# Nanobody variants against a DUF934 domain-containing protein

The target was a DUF934 domain-containing protein from Paracoccaceae.

Target sequence: MPTLRDINGILEDAWTRLDEGADAPAGPAIYPFPGDVAGNDPALIGIHVSNDVDPEAVVPMFERVSLISVAFPAFTDGRGFSIARRLRALGYTGRLRAAGPVIADQFRYLLECGFDEVEVPDALAARQPQEQWARAADEVTLSYQRGYAGRSNILEARRAARDV

Starting nanobody (VHH), numbered sequentially along the chain: QVQLQESGGGLVQAGGSLRLSCAASGSISSFIWMDWDRQAPGKQRELVATIDSDGFTTYADSVKGRFTISRDNAKNTVYLQMNSLKPEDTAVYYCNAFESLSGGGMEKYWGQGTQVTVSS

Here is the predicted structure of the unmutated complex.
């Protein structure tokens, strides 16, 4: 069972990740992309994209989904960072999830690229205490005061709005 | 460790042009992206332009159509061509780069900045 985390800590994951051909559940589900999705309620539809997807190909889904999950096959594979930046630059404003064996030291950069949350396999999550993730999240908060990079400003604006 | 060095800043009249350069001390082929940011006095630093390893570019709305980011991998250099400059473009311009290292680490490099001043 993977552990879901955002800038504020561990989250309960309401989404069901589907394998190809699996029956859709009654609740929110993450479908393999490309592929058919069930229904037309964006609140119930997410997609999972590979780290070599063409982000332009994902644009038609922006109005149909409330979650995009980007694959990280290994923590040494940096292509997902660029995918996130490009999806945000193309106008995606929904939830954006990094899924795979990322490490706490990367959390700062994941947030700065436009990810809202990370989904980490439990075995790896258990080896990375909450303090490491919290420290990485605090580094994003500190960069807010310097006005560093527009993407950092987007993350800090989300955090600041929540705190108000 | 890769070092980034900006050049090409200066004083220019409104409507003029400048070309900034960001020279890397090593290969830029492993960089996931390179950015130009800027910071005006009393303002937050903002992203101006980015170019990724596939050559995809993104621009802040305030500079679209006036600025062009490009790179030359053979010279390990990224450029920012700035045309139709306005007094509002006055800032220190910084380049930075993001790299995935062998062994799994991630590194972000920053230059020291170059001043651009646009007089009216």
């Amino acid at each position: 069972m993977p552990t879901l985390r955002d800038i504020n800590g561990i989250l309960e994951d309401a989404w069901t990740r589907l394998d190809e051909g699996a029956d859709a559940p009654a609740g929110p589900a993450i479908y393999p992309f490309p592929g058919d999705v069930a229904g037309n309620d964006p609140a119930l539809i997410g997609i999972h994209v590979s780290n070599d997807v063409d982000p332009e190909a994902v644009v038609p889904m922006f109005e149909r989904v409330s979650l995009i999950s980007v694959a990280f096959p290994a923590f040494t594979d940096g292509r997902g960072f660029s995918i996130a930046r490009r999806l945000r630059a193309l106008g995606y404003t929904g939830r954006l999830r990094a899924a795979g064996p990322v490490i706490a030291d990367q959390f700062r950069y994941l947030l700065e690229c436009g990810f809202d949350e990370v989904e980490v396999p439990d075995a790896l999550a258990a080896r990375q205490p909450q303090e490491q993730w919290a420290r990485a999240a605090d580094e994003v908060t500190l960069s807010y005061q310097r006005g560093y990079a527009g993407r950092s400003n987007i993350l800090e604006a989300r955090r600041a709005a929540r705190d108000v | 460790q890769v070092q980034l060095q900006e050049s090409g800043g200066g004083l220019v009249q409104a409507g003029g042009s400048l070309r900034l350069s960001c020279a890397a001390s090593g290969s830029i082929s492993s960089f996931i992206w390179m950015d130009w940011d800027r910071q005006a006095p009393g303002k937050q630093r903002e992203l101006v332009a980015t170019i990724d390893s596939d050559g995809f570019t993104t621009y802040a709305d305030s500079v679209k159509g006036r600025f062009t980011i490009s790179r030359d991998n053979a010279k390990n250099t990224v450029y920012l061509q700035m045309n139709s400059l306005k007094p509002e473009d006055t800032a220190v311009y910084y380049c930075n780069a993001f790299e995935s290292l062998s062994g799994g680490g991630m590194e972000k490099y920053w230059g020291q900045g170059t001043q651009v001043t646009v007089s009216s």

All structures and binding outcomes here are computed predictions, with no affinity measurements behind them.

## Trial 1: W33F

W33F, in CDR1, left computed binding about level with the starting design. The tryptophan had rested against target F81, R85 and C113, and the smaller phenylalanine ring kept the latter two. Binder K108 also stopped leaning on target Y148. These losses apparently cost little, but the change was not kept.

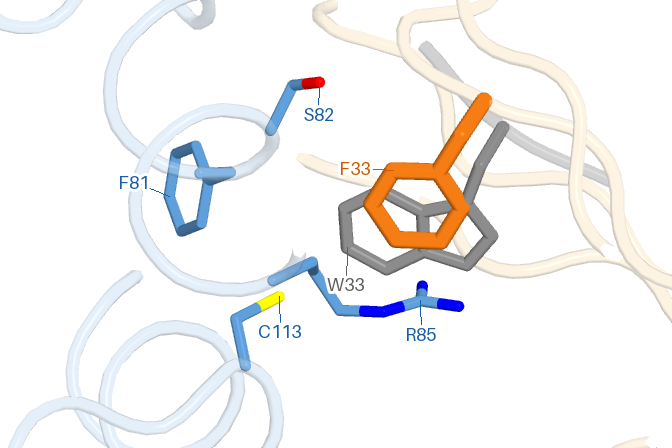
W33F beside target F81, S82, R85 and C113, with the old side chain gray, the new one orange and target residues blue. These views use one predicted model apiece and draw its polar contacts as dashes; the description keeps to bonds found in a majority of the models.

## Trial 2: D52T

With D52T, in CDR2, the modelled interaction became much weaker. The aspartate had hydrogen-bonded to target S82 and lain against target R86, forming a salt bridge with it. The variant could not be placed reliably on the target. Threonine is neutral and branched, so losing the carboxylate beside an arginine was a likely cause.

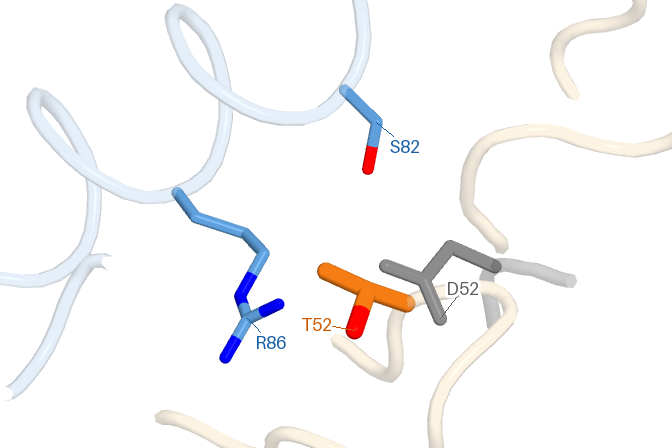
D52T with target S82 and R86.

## Trial 3: G103N

G103N, in CDR3, scored about the same as the working design. Glycine and asparagine both only grazed target F75 and T76, so the added amide found no real partner. Binder K108 again lost its packing against target Y148, and the glycine was retained.

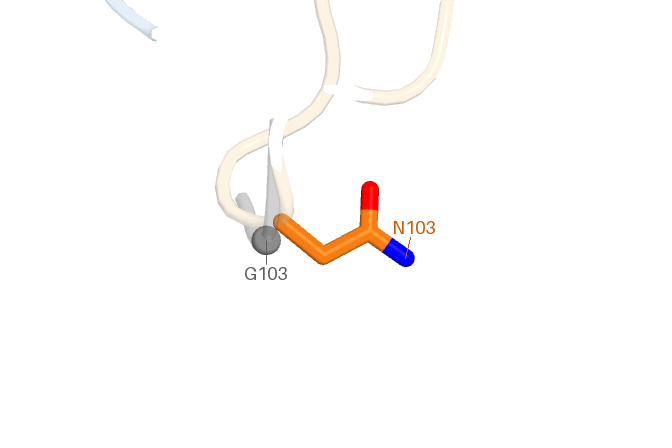
G103N, with no target residue near enough to be drawn.

## Trial 4: S100K

The CDR3 change S100K was computed to be strongly unfavorable. The serine had made only glancing contact with target T76, and the lysine variant had no dependable binding mode. So small a lost contact hardly explained the result. More plausibly, a positive charge was poorly accommodated near the hydrophobic ring of target F81.

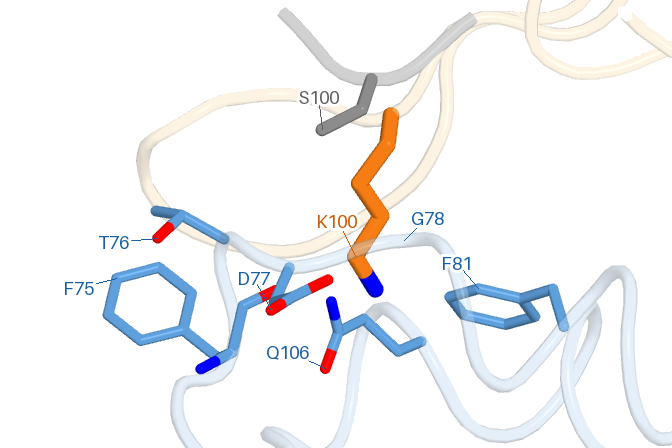
S100K laid onto the earlier design's pose, with target F75, T76, D77, G78, F81 and Q106.

## Trial 5: F56L

Computed binding went down with F56L, in CDR2. The phenylalanine had lain against target R86, whereas the position of the leucine variant was uncertain. An aromatic face can pair with the flat, charged end of an arginine, which suggested that hydrophobicity alone was insufficient here.

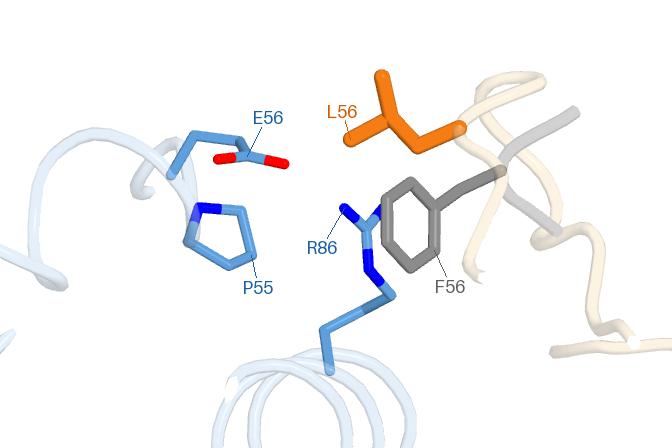
F56L with target P55, E56 and R86.

## Trial 6: T58N

T58N, also in CDR2, made no appreciable difference to computed binding. Asparagine sat against target A89 as threonine had, although binder K108 lost its packing against target Y148. Either small polar residue seemed adequate beside the alanine, and the threonine stayed.

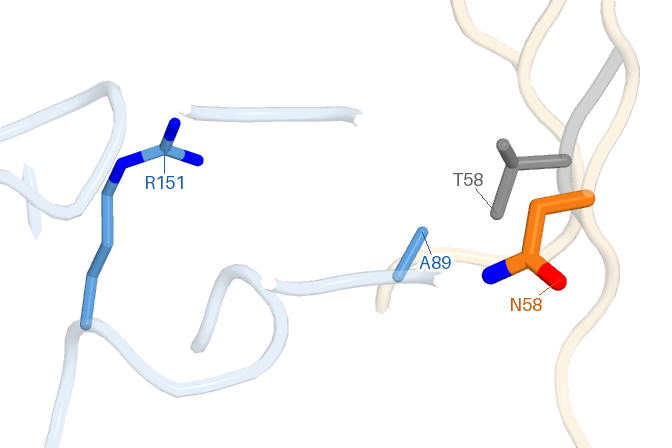
T58N with target A89 and R151.

## Trial 7: D35Y

D35Y, in CDR1, scored far below the working design. The aspartate had formed a salt bridge with target R85, and no trustworthy arrangement emerged for the variant. Tyrosine removed the negative charge and added a bulky ring, either of which could have disrupted the fit around that arginine.

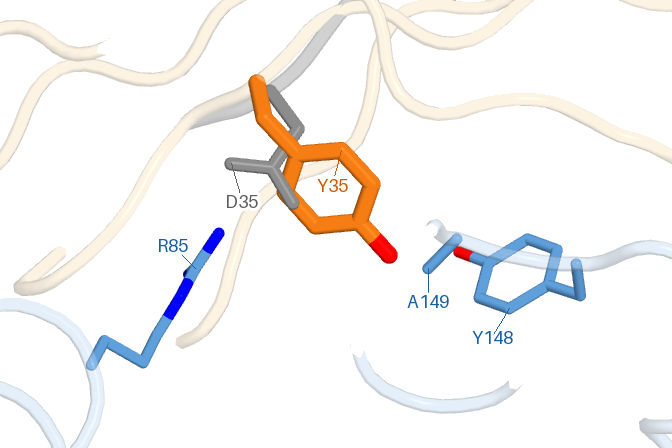
D35Y laid onto the earlier design's pose, with target R85, Y148 and A149.

## Trial 8: W33Q

W33Q sent computed binding sharply down. The CDR1 tryptophan's contacts with target F81, R85 and C113 gave way to a complex that could not be modelled with confidence. Since phenylalanine had been tolerated, this patch probably needed a broad nonpolar ring that a flexible, polar glutamine could not supply.

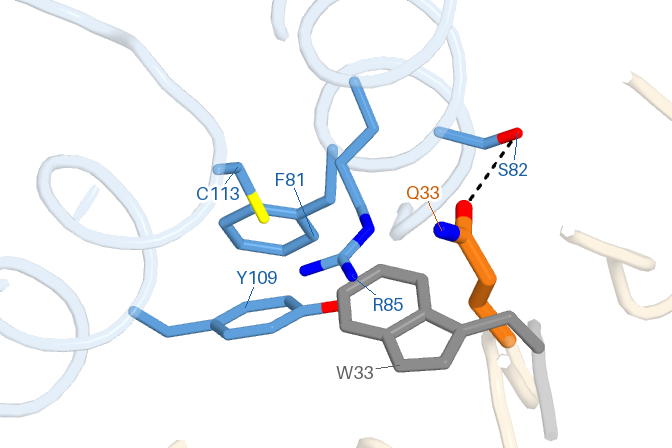
W33Q with target F81, S82, R85, Y109 and C113.

## Trial 9: I32V/D35R/F56Y

The combination I32V/D35R/F56Y, spanning CDR1 and CDR2, was computed to be highly unfavorable. Beforehand, binder I32 had touched target G78 and S82, binder D35 had paired with target R85, and binder F56 had covered target R86. The variant's placement was unresolved. Charge reversal beside target R85 was the most obvious suspect, but the three effects could not be separated.

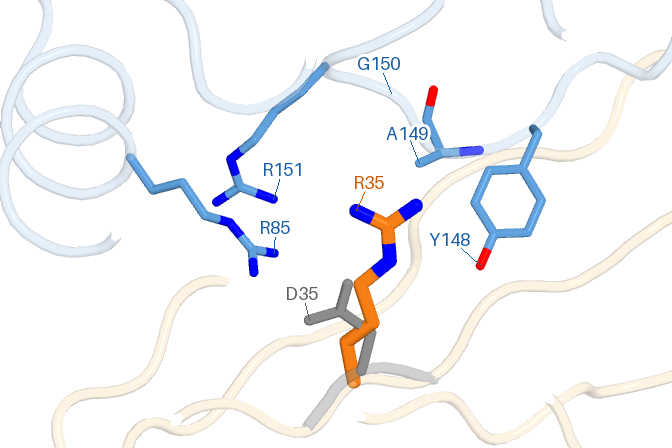
D35R laid onto the earlier design's pose, with target R85, Y148, A149, G150 and R151.

## Trial 10: F56Q

The modelled interaction got weaker with F56Q. The CDR2 ring that had rested on target R86 was gone, and the variant had no well-defined position on the target. With both a polar and an aliphatic replacement faring worse, the aromatic ring itself appeared to matter. The starting sequence remained the working design.

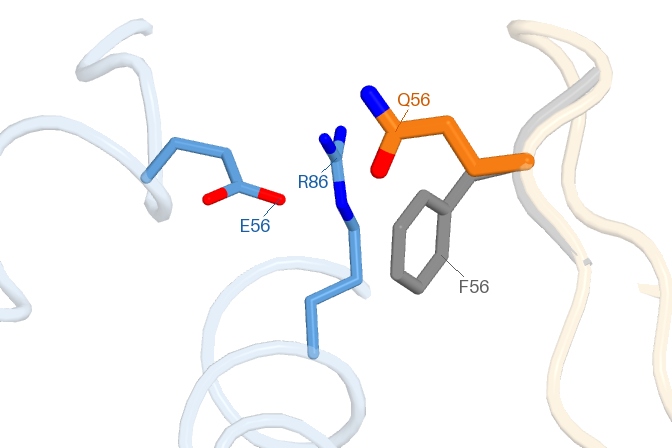
F56Q laid onto the earlier design's pose, with target E56 and R86.

## Trial 11: W33F/T50Y/F98L

W33F/T50Y/F98L, one change in each CDR, scored above the working design and replaced it. In CDR2, T50 had hydrogen-bonded to target R85; the tyrosine lay against that arginine and hydrogen-bonded to its backbone. Binder F33 kept target R85 and C113, and binder L98 kept target Y109, but both gave up target F81.

The nanobody shifted, bringing its I32 against target F81, while its K108 and framework W110 lost their packing against target Y148. A second ring beside target R85 may have helped, as may the room freed by two smaller side chains. W33F alone had been neutral, and neither other change was isolated.

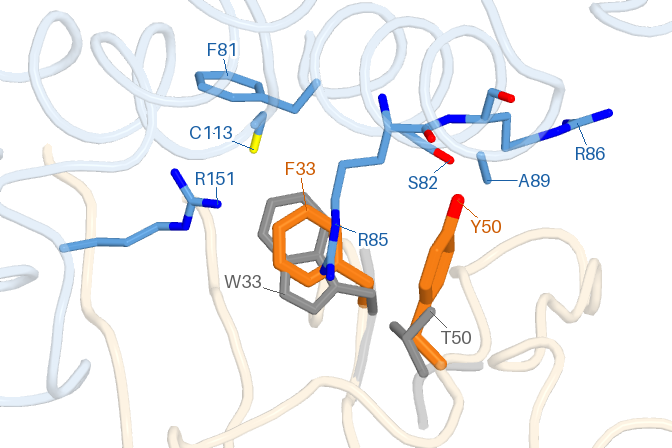
W33F and T50Y with target F81, S82, R85, R86, A89, C113 and R151.

## Trial 12: D52E

Computed binding went up with D52E, which was carried forward. In the shifted complex, the CDR2 aspartate had touched and hydrogen-bonded to target S82 but no longer formed a salt bridge with target R86. Glutamate kept the hydrogen bond and restored the bridge, presumably because its extra methylene extended the charge far enough. Binder F33 also gained contact with target F81 and S82, while binder I32 left target F81.

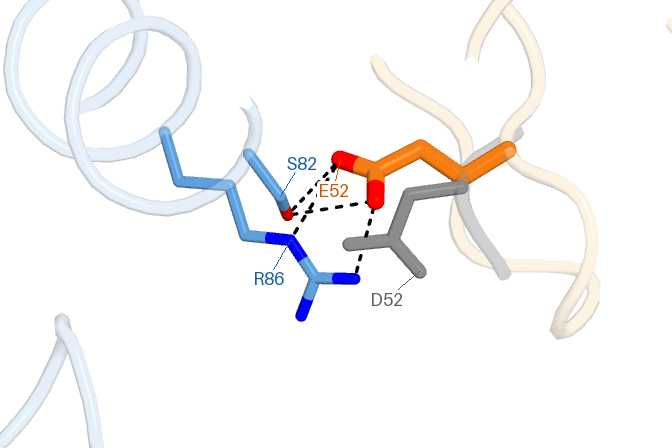
D52E with target S82 and R86.

## Trial 13: F33D/Y50W/F56W

F33D/Y50W/F56W made the modelled interaction far weaker. Binder F33 had rested against target F81, S82, R85 and C113, binder Y50 against target R85, and binder F56 against target R86. No credible pose was found for the variant. Putting a charge on the largely nonpolar patch was one plausible cause and crowding by two tryptophans in CDR2 another, and the trial did not distinguish them.

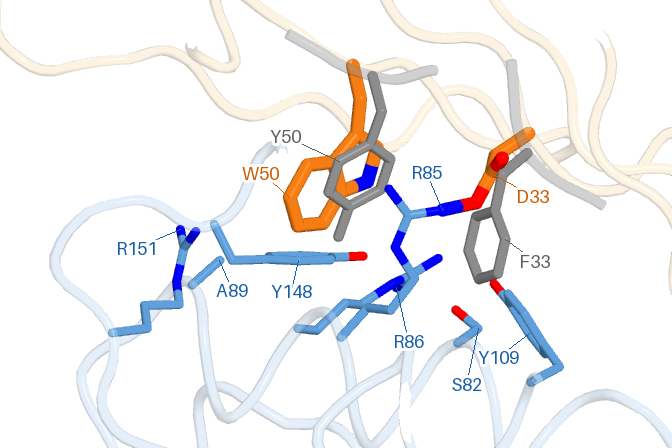
F33D and Y50W with target S82, R85, R86, A89, Y109, Y148 and R151.

## Trial 14: F33W

The reversion F33W was computed to be unfavorable and was dropped. Tryptophan retained target F81, R85 and C113 but lost S82. The nanobody moved, and its I32 and E52 came to rest against target S82 and R86, respectively. The contacts alone did not explain the decline. The two rings had been interchangeable in the starting design, so the preference for phenylalanine seemed to depend on the other changes adopted since.

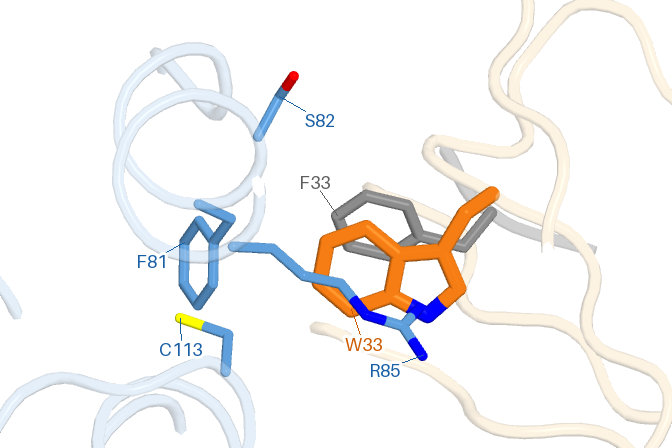
F33W with target F81, S82, R85 and C113.

## Trial 15: S100M

The modelled interaction got stronger with S100M, and the methionine joined the working design. The CDR3 serine had had no stable contact with the target, whereas methionine settled against target T76, G78 and F81. Its flexible, nonpolar chain apparently filled unused space. Lysine is similarly long but had been strongly unfavorable in the starting design, which pointed to a need for length without positive charge.

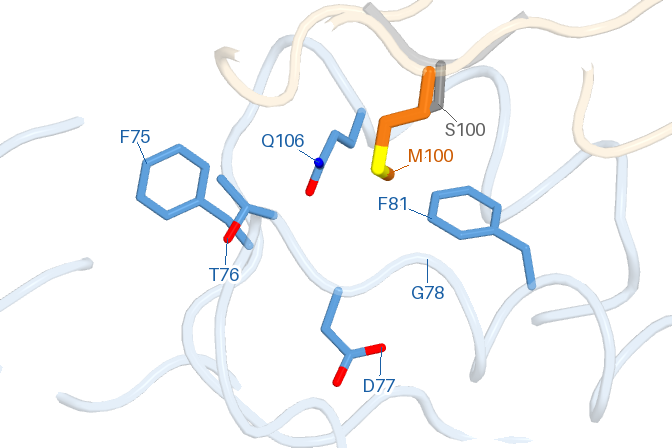
S100M with target F75, T76, D77, G78, F81 and Q106.

## Trial 16: F33E/Y50L/G104L

Computed binding went down steeply with F33E/Y50L/G104L, and the complex could not be confidently predicted. The changes removed both binder rings from target R85, along with the ring that position 33 had presented to target F81, S82 and C113. They also replaced a CDR3 glycine whose backbone had hydrogen-bonded to target Q106, possibly restricting the loop. No single cause was established, although the result matched the other polar replacements at position 33.

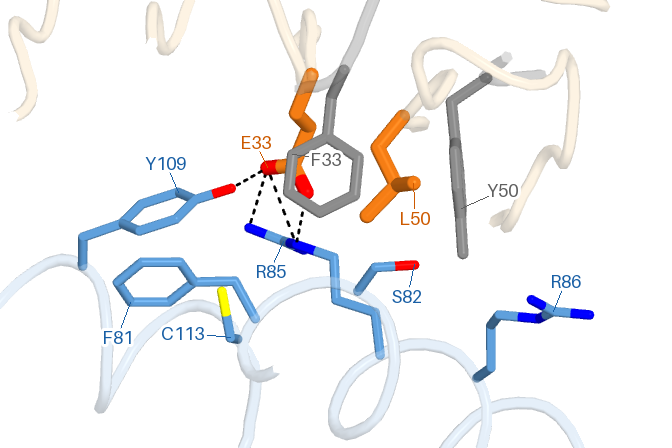
F33E and Y50L with target F81, S82, R85, R86, Y109 and C113.

## Trial 17: Y50D/E52D/L98R

Y50D/E52D/L98R scored far below the working design and was discarded. Binder D50 exchanged the tyrosine's packing against target R85 for salt bridges with target R85 and R151. Binder D52 kept the hydrogen bond to target S82 but lost the bridge to target R86. Binder R98 stayed against target Y109 and paired with target E112, but also approached the like-charged target R108.

As the nanobody repositioned, its F33 traded target C113 for Y109, its F56 reached target A89, and its K108 left target Y109. The new salt bridges evidently did not compensate for some combination of lost packing, shorter reach and charge repulsion.

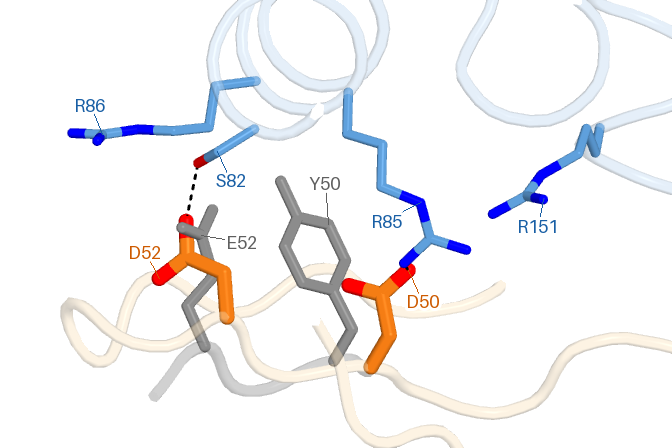
E52D and Y50D with target S82, R85, R86 and R151.

## The resulting design

The best design overall came from trial 15 and carried W33F/T50Y/D52E/F98L/S100M. Its computed binding was far above that of the starting nanobody, and its interface was predicted with confidence.

Final sequence: QVQLQESGGGLVQAGGSLRLSCAASGSISSFIFMDWDRQAPGKQRELVAYIESDGFTTYADSVKGRFTISRDNAKNTVYLQMNSLKPEDTAVYYCNALEMLSGGGMEKYWGQGTQVTVSS

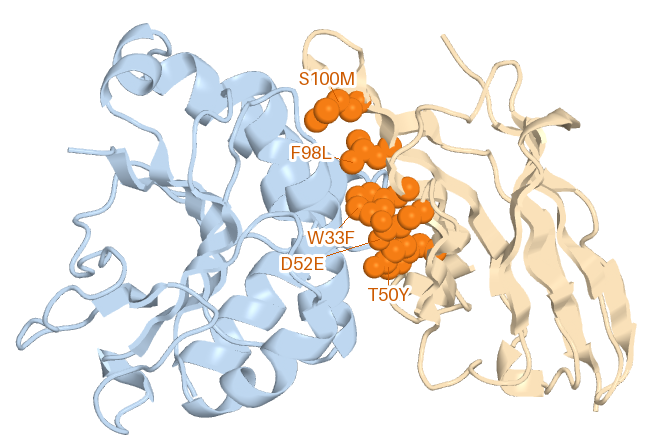
The whole final complex, with the target pale blue, the binder pale orange and side chains that differ from the start as orange spheres.

## What the predictions favored on this target

The predictions favored surrounding the target's helical arginines, R85 and R86, with both acids and aromatic rings. Binder D35, F33 and Y50 engaged target R85, while binder E52, D54 and F56 engaged target R86. In the shifted complex, glutamate suited position 52 better than aspartate, reaching target R86 while bonding to target S82. Position 33 called for an aromatic ring, with phenylalanine preferred once the other changes were in place.

Beside the arginines, the models favored nonpolar side chains. Binder M100 covered target T76, G78 and F81, binder L98 met target Y109, and binder M106 touched target F81, Q106 and Y109. The backbone of binder G104 bonded to target Q106, and binder W110 was back against target Y148. Binder D54, M106 and W110 were never varied, so their value rested on contacts alone. Binder positions 58 and 103 each accepted asparagine with no predicted gain.

The predictions argued against removing the acids at binder positions 35 and 52, placing polar or charged residues at 33, replacing the ring at 56 with leucine or glutamine, and putting lysine at 100. They also cautioned against trading a well-packed interface for additional salt bridges, particularly where a new positive charge would sit near a target arginine.